# A nanobody against a mycobacterial GntR domain

Let's begin with an arginine. It sits on a helix of our target, a GntR C-terminal domain-containing protein from Mycobacterium, and it offers a binder a positive charge, hydrogen-bond donors and a long carbon stem to lean against.

Here is the target: MTKRDLADVANVQAHVGGELAARAAISISDQQLRGLRQIQAQLEEAYAADDDERTVQLNHEFHRAINIAADSPKLAQLMSQITRYAPESVFPSIEHWPARAIKHHRRILSALAKHDDKLARAAMADHLAASAIPLIDHLIARGVVAEGGALGTSRPGRS

And here is our starting binder, a nanobody of 125 residues: QVQLVESGGGSVQAGGSLRLSCAASGRTFSKYDMAWFRQAPGKERENVAVIGTTGIVTYYAESVKGRFTISRDNAKNTVYLQMNSLKPEDTAVYYCAADLQGPVMRFGPEDYDYWGQGTQVTVSS

Residues are numbered sequentially along each chain, not by an antibody scheme. Every structure here is a model, and every verdict on binding is a prediction drawn from it, with nothing measured.

Our arginine is the target's Arg64. At the outset it forms a salt bridge with the binder's Asp33 in CDR1 and touches several CDR3 residues, while CDR2 lies against the helical surface nearby. Each design is made from the current lead and compared with it.

## The CDR3 and CDR2 contacts

We begin with V104P, in CDR3. The binder bearing it is predicted to stick to the target far worse than the current lead. Val104 rests against the target's Ser80, whereas the proline version has no reliable placement. Proline removes a backbone NH and restricts the chain, which may not suit this loop.

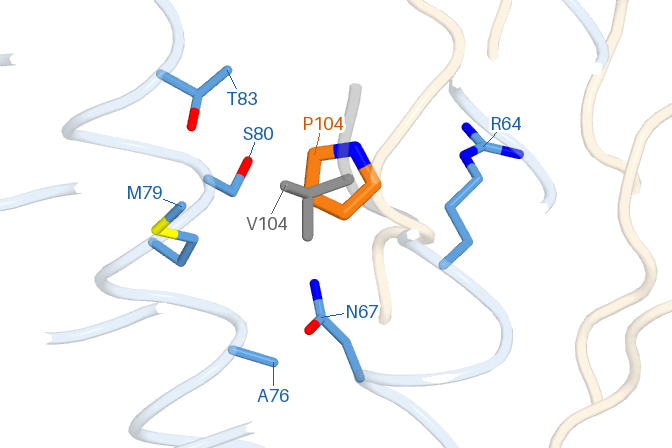
V104P laid onto the earlier pose near target Arg64, Met79 and Ser80, with the old side chain gray, the new one orange and target residues blue. Only one of the repeated predictions is pictured each time, with dashes for its possible hydrogen bonds; the text goes by what most predictions agree on, which may be fewer bonds.

If I56P is engineered into CDR2, the target is expected to find the binder a much looser partner. Ile56 covers Gly35, Gln38 and Ile39 on a target helix, and with proline the model cannot settle on a complex. A helical glycine leaves room for a branched side chain, and proline probably fills that room poorly.

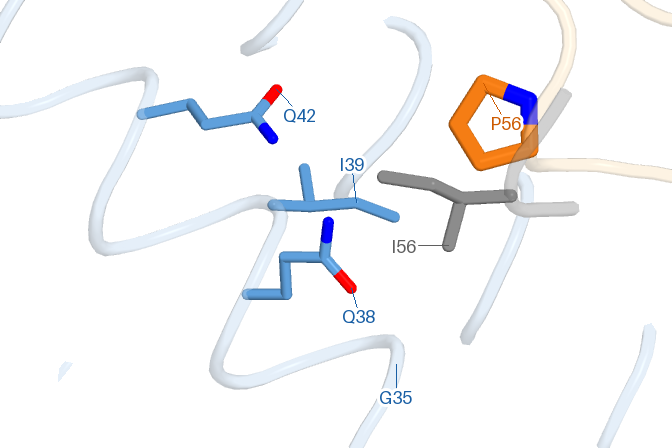
I56P beside target Gly35, Gln38, Ile39 and Gln42.

With T53E and I56F in CDR2 and P103S in CDR3, the binder likely ranks far below the current lead in predicted binding. Besides changing Ile56, we replace Thr53, which hydrogen-bonds to the target's Gln57, and Pro103, which lies against its His60, Thr83 and Glu88. A new glutamate might be repelled by the target's Glu61, but no trustworthy pose emerges and we cannot divide the blame.

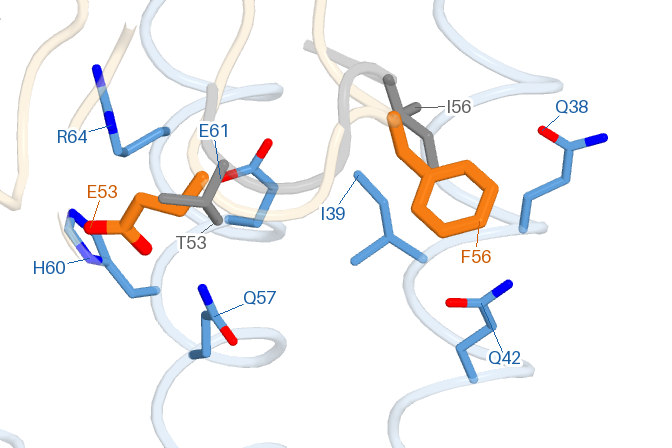
I56F and T53E near target Gln38, Ile39, Gln57 and Glu61.

Following G52D and V57I in CDR2 and F107L in CDR3, computed binding is greatly reduced. In the lead, Gly52 just grazes the target's Glu61 and Arg64, Val57 meets its Ala65, and Phe107 meets its Ile68. The new contacts are too uncertain to read. Aspartate may crowd an acid against Glu61, although either hydrophobic swap could also matter.

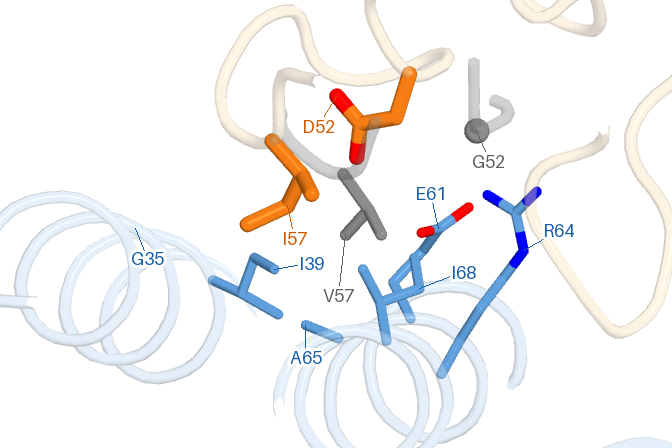
V57I and G52D near target Glu61, Arg64, Ala65 and Ile68.

With P103Y and M105W, both in CDR3, the modelled binder appears to hold the target far less tightly. Pro103 sits by the target's His60, and Met105 lies along Arg64. Two large aromatic rings may be more than this space can take, though we have no dependable complex in which to check.

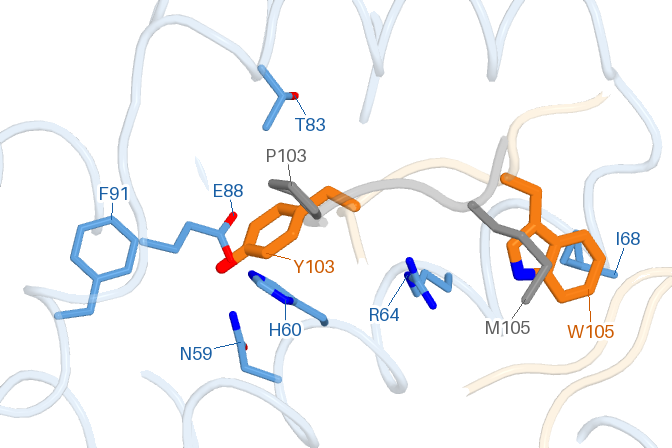
P103Y and M105W laid onto the earlier pose, with target His60, Arg64, Ile68 and Glu88.

The binder bearing V57K in CDR2 and Q101D in CDR3 is predicted to stick far worse than the current lead. Gln101 is well connected, hydrogen-bonding to the target's His60, Glu61 and Gln57 backbone. The variant finds no convincing position. Aspartate is shorter, lacks the amide donor and brings negative charge near Glu61, while lysine puts a charge where valine met the target's Ala65. Either could be costly.

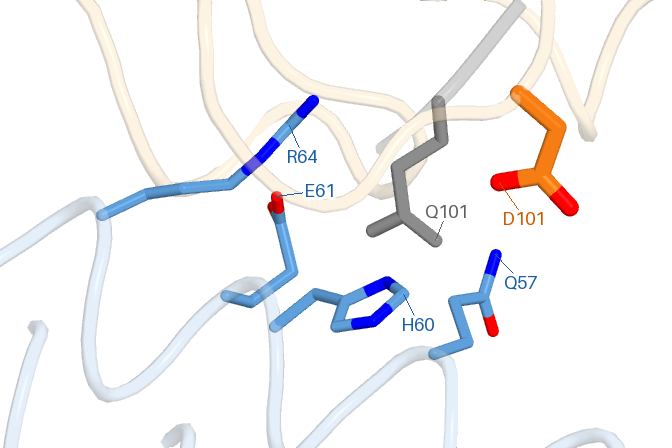
Q101D laid onto the earlier pose among target Gln57, His60, Glu61 and Arg64.

If P103F alone goes into CDR3, we expect the target to find a much looser partner. Proline's fit against the target's His60, Thr83 and Glu88 gives way to a complex the model cannot define. This time one substitution is responsible, and I would infer that the loop benefits from proline's compactness or rigidity.

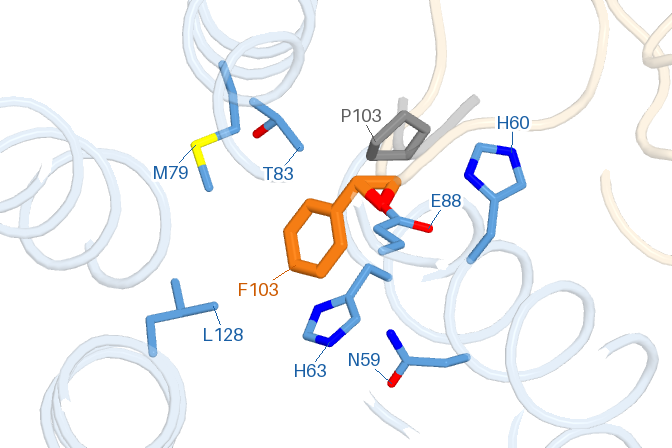
P103F near target His60, His63, Thr83 and Glu88.

With V104P, M105I and G108Y together in CDR3, predicted binding falls far below that of the current lead. Val104 and Met105 touch the target's Ser80 and Arg64 respectively, and Gly108 has no lasting partner. The variant cannot be placed with confidence. Since V104P is damaging by itself, we learn little about its companions, and the starting binder remains our lead.

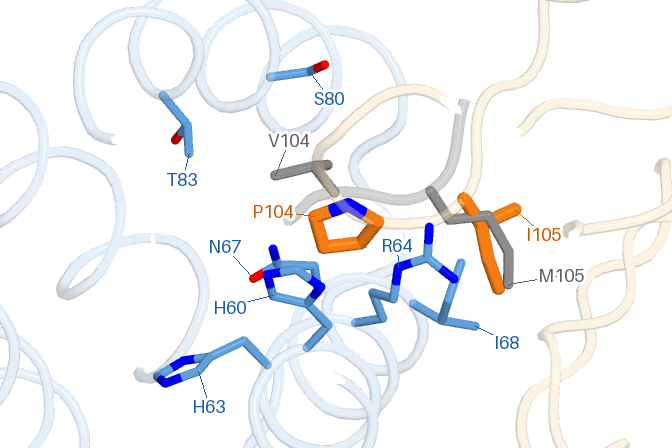
V104P and M105I laid onto the earlier pose near target Arg64, Asn67, Ile68 and Ser80.

## CDR3 and the helix carrying target Ser80

Following V104T and E110K, both in CDR3, predicted binding is enhanced, and this design becomes the current lead. Threonine has valine's shape with a hydroxyl in place of a methyl. It keeps the packing against the target's Ser80 and adds a hydrogen bond to it, while its backbone bonds to Arg64. Binder position 110 makes no consistent contact before or after. The contacts point toward Thr104, but the charge reversal may contribute too.

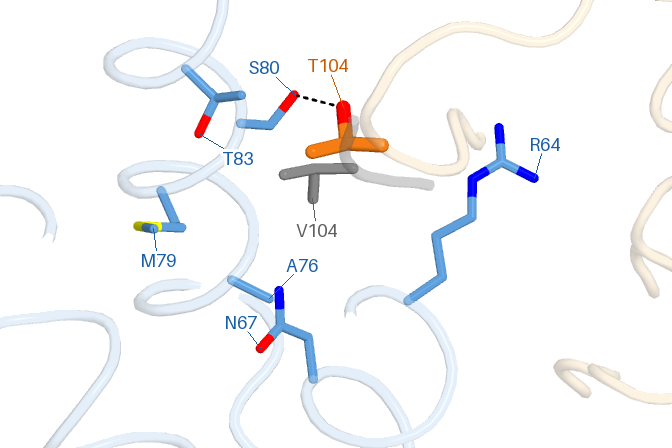
V104T with target Arg64, Met79, Ser80 and Thr83.

With G108W added in CDR3, the binder appears in the model to bind much less tightly. Glycine has no regular partner, whereas tryptophan leans on the target's Gln77. That added contact does not explain the loss. Perhaps the loop, as it stands, accommodates the ring badly.

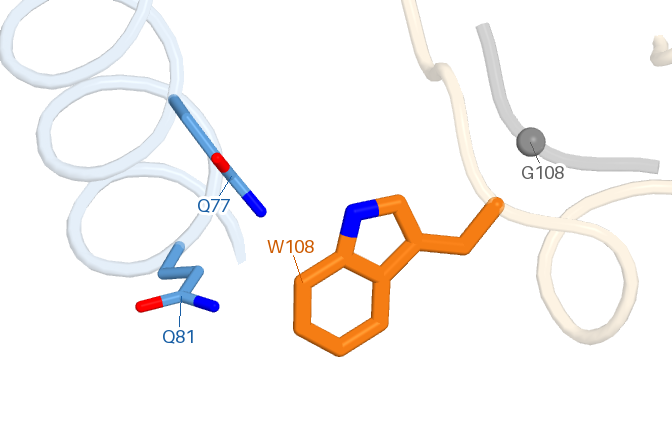
G108W beside target Gln77 and Gln81.

The binder bearing T53I in CDR2, with M105A and G108W in CDR3, is predicted to stick better than the current lead, and we carry all three forward. Ile53 trades a hydrogen bond to the target's Gln57 for packing against it. Met105 was by now only brushing the target's Arg64 and Ile68, whereas Ala105 nestles against its Asn67 and Ile68 and makes a backbone hydrogen bond to Asn67. Trp108 lies across the target's Pro73, Lys74 and Gln77, bonding to the Pro73 backbone.

Elsewhere, the binder's Pro103 gains a backbone-to-backbone bond with Arg64, Thr104 reaches target Met79, and Phe107 reaches target Pro73. In exchange, the binder loses backbone bonds from its Ser30 to Gln57 and its Gly102 to His60, along with Gln101's packing on Arg64.

Notice that the same tryptophan was harmful a moment ago. Shrinking residue 105 may let the loop settle and seat the ring, but we cannot separate that from the effect of Ile53.

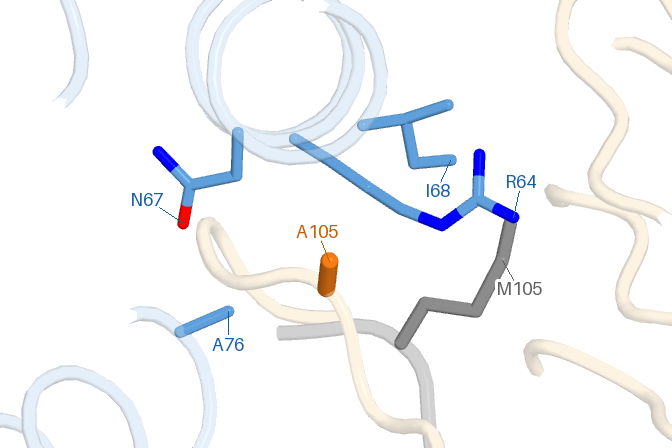
M105A with target Arg64, Asn67, Ile68 and Ala76.

## The patch around target Ile68

If F107W is built into CDR3, the target is predicted to find a far looser partner. Phe107 fits against the target's Ile68, Pro73 and Ala76, while tryptophan keeps Ala76 and shifts toward Gln77. The binder's Val57 picks up target Glu61, but Ala105 loses its hold on Asn67, and Trp108 its bond to Pro73. The larger ring seems to displace its neighbours.

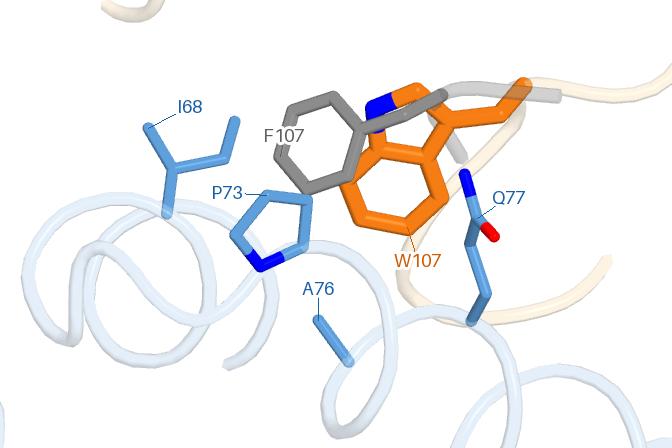
F107W among target Ile68, Pro73, Ala76 and Gln77.

With V57F in CDR2 and F107L in CDR3, the binder likely ranks far below the current lead in computed binding. No credible complex emerges. Phenylalanine may be too large where valine meets the target's Ala65, and leucine may cover the Ile68 patch less well. Neither substitution is tested alone.

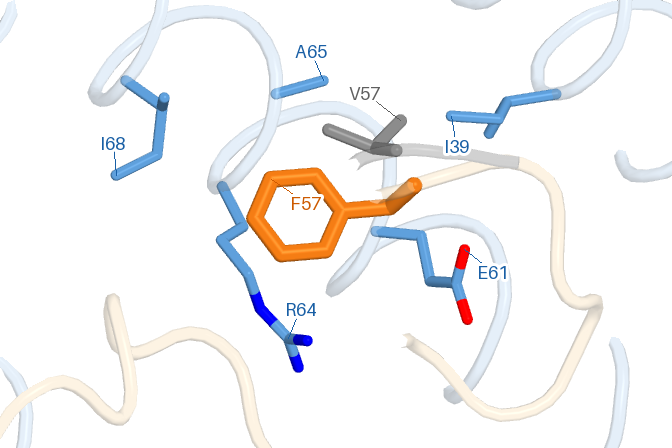
V57F near target Ile39, Glu61, Ala65 and Ile68.

## From the base of CDR3 toward target His60

Following D99I, at the base of CDR3, modelled binding is enhanced, giving us a new lead. Asp99 forms a salt bridge with Arg158, near the end of the target chain, while isoleucine has no persistent target contact. The binder's Trp108 gains a hydrogen bond to target Gln77 and lets go of Pro73, and Ala105 loses its backbone bond to Asn67. These contacts do not readily explain the gain, so the effect may come through the loop's shape.

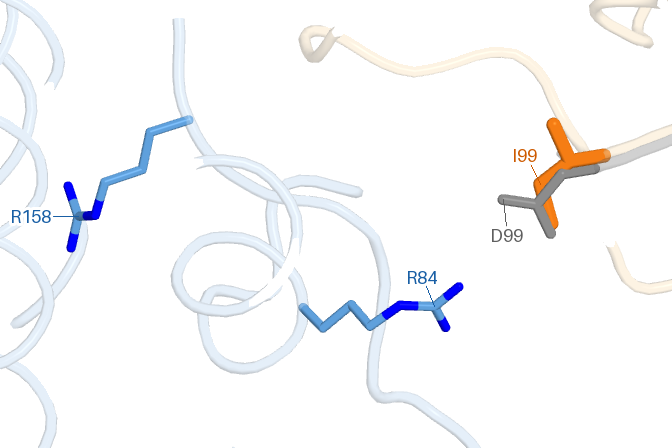
D99I with target Arg84 and Arg158.

With P103F in this altered CDR3, the binder appears, by prediction, to bind less tightly, so we keep proline. Phenylalanine retains the contact with the target's His60 and the backbone bond with Arg64, and also reaches its His63 and Thr83. The binder's Gln101 bonds to the Gln57 backbone and Trp108 regains Pro73, but Thr54 loses its hydrogen bond to target Glu61. As before, proline may give the loop a shape that extra contact cannot replace.

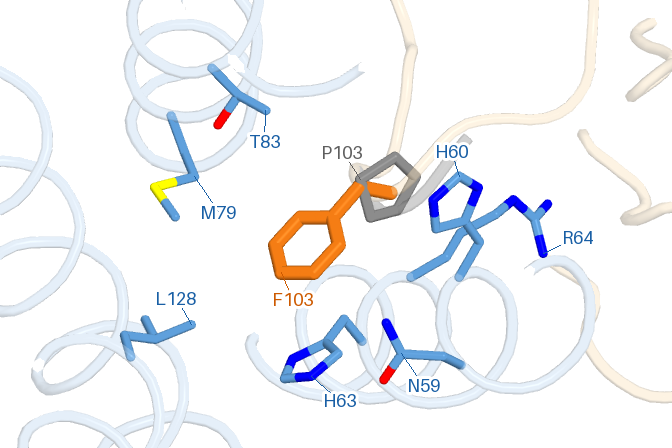
P103F with target His60, His63, Arg64 and Thr83.

## The whole interface

The best design carries T53I, D99I, V104T, M105A, G108W and E110K. It is predicted to bind far better than the start, with a confidently modelled interface.

Here is its sequence: QVQLVESGGGSVQAGGSLRLSCAASGRTFSKYDMAWFRQAPGKERENVAVIGITGIVTYYAESVKGRFTISRDNAKNTVYLQMNSLKPEDTAVYYCAAILQGPTARFWPKDYDYWGQGTQVTVSS

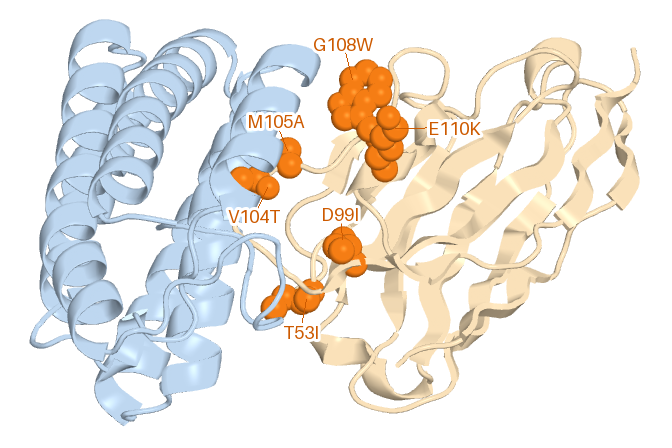
The whole final complex, with the target pale blue, the binder pale orange and side chains that differ from the start as orange spheres.

So what does this target want? The predictions favor a binder that keeps its polar anchors: Lys31 and Asp33 pairing with the target's Glu53 and Arg64, and Thr54 and Gln101 hydrogen-bonding to its Glu61 and His60. Beside these, CDR2 supplies nonpolar packing, with Ile53 on target Gln57 and Glu61, Ile56 over Gly35, Val57 on Ala65 and Tyr59 on Ile68. Several of these binder residues are never varied, so their case rests on modelled contacts.

In CDR3, the predictions favor isoleucine over aspartate at 99, proline at 103, and phenylalanine at 107 against the target's Ile68 and Pro73. They also favor a small hydroxyl-bearing residue at 104 facing target Ser80, seen only alongside Lys110, and tryptophan at 108, but only in company with Ala105 and Ile53.

They argue against proline at binder positions 56 and 104, a bulky ring at 103 and a larger ring at 107. More tentatively, they argue against new acids near the target's Glu61. Above all, they favor keeping the middle of CDR3 compact, with the aromatic rings just beyond it.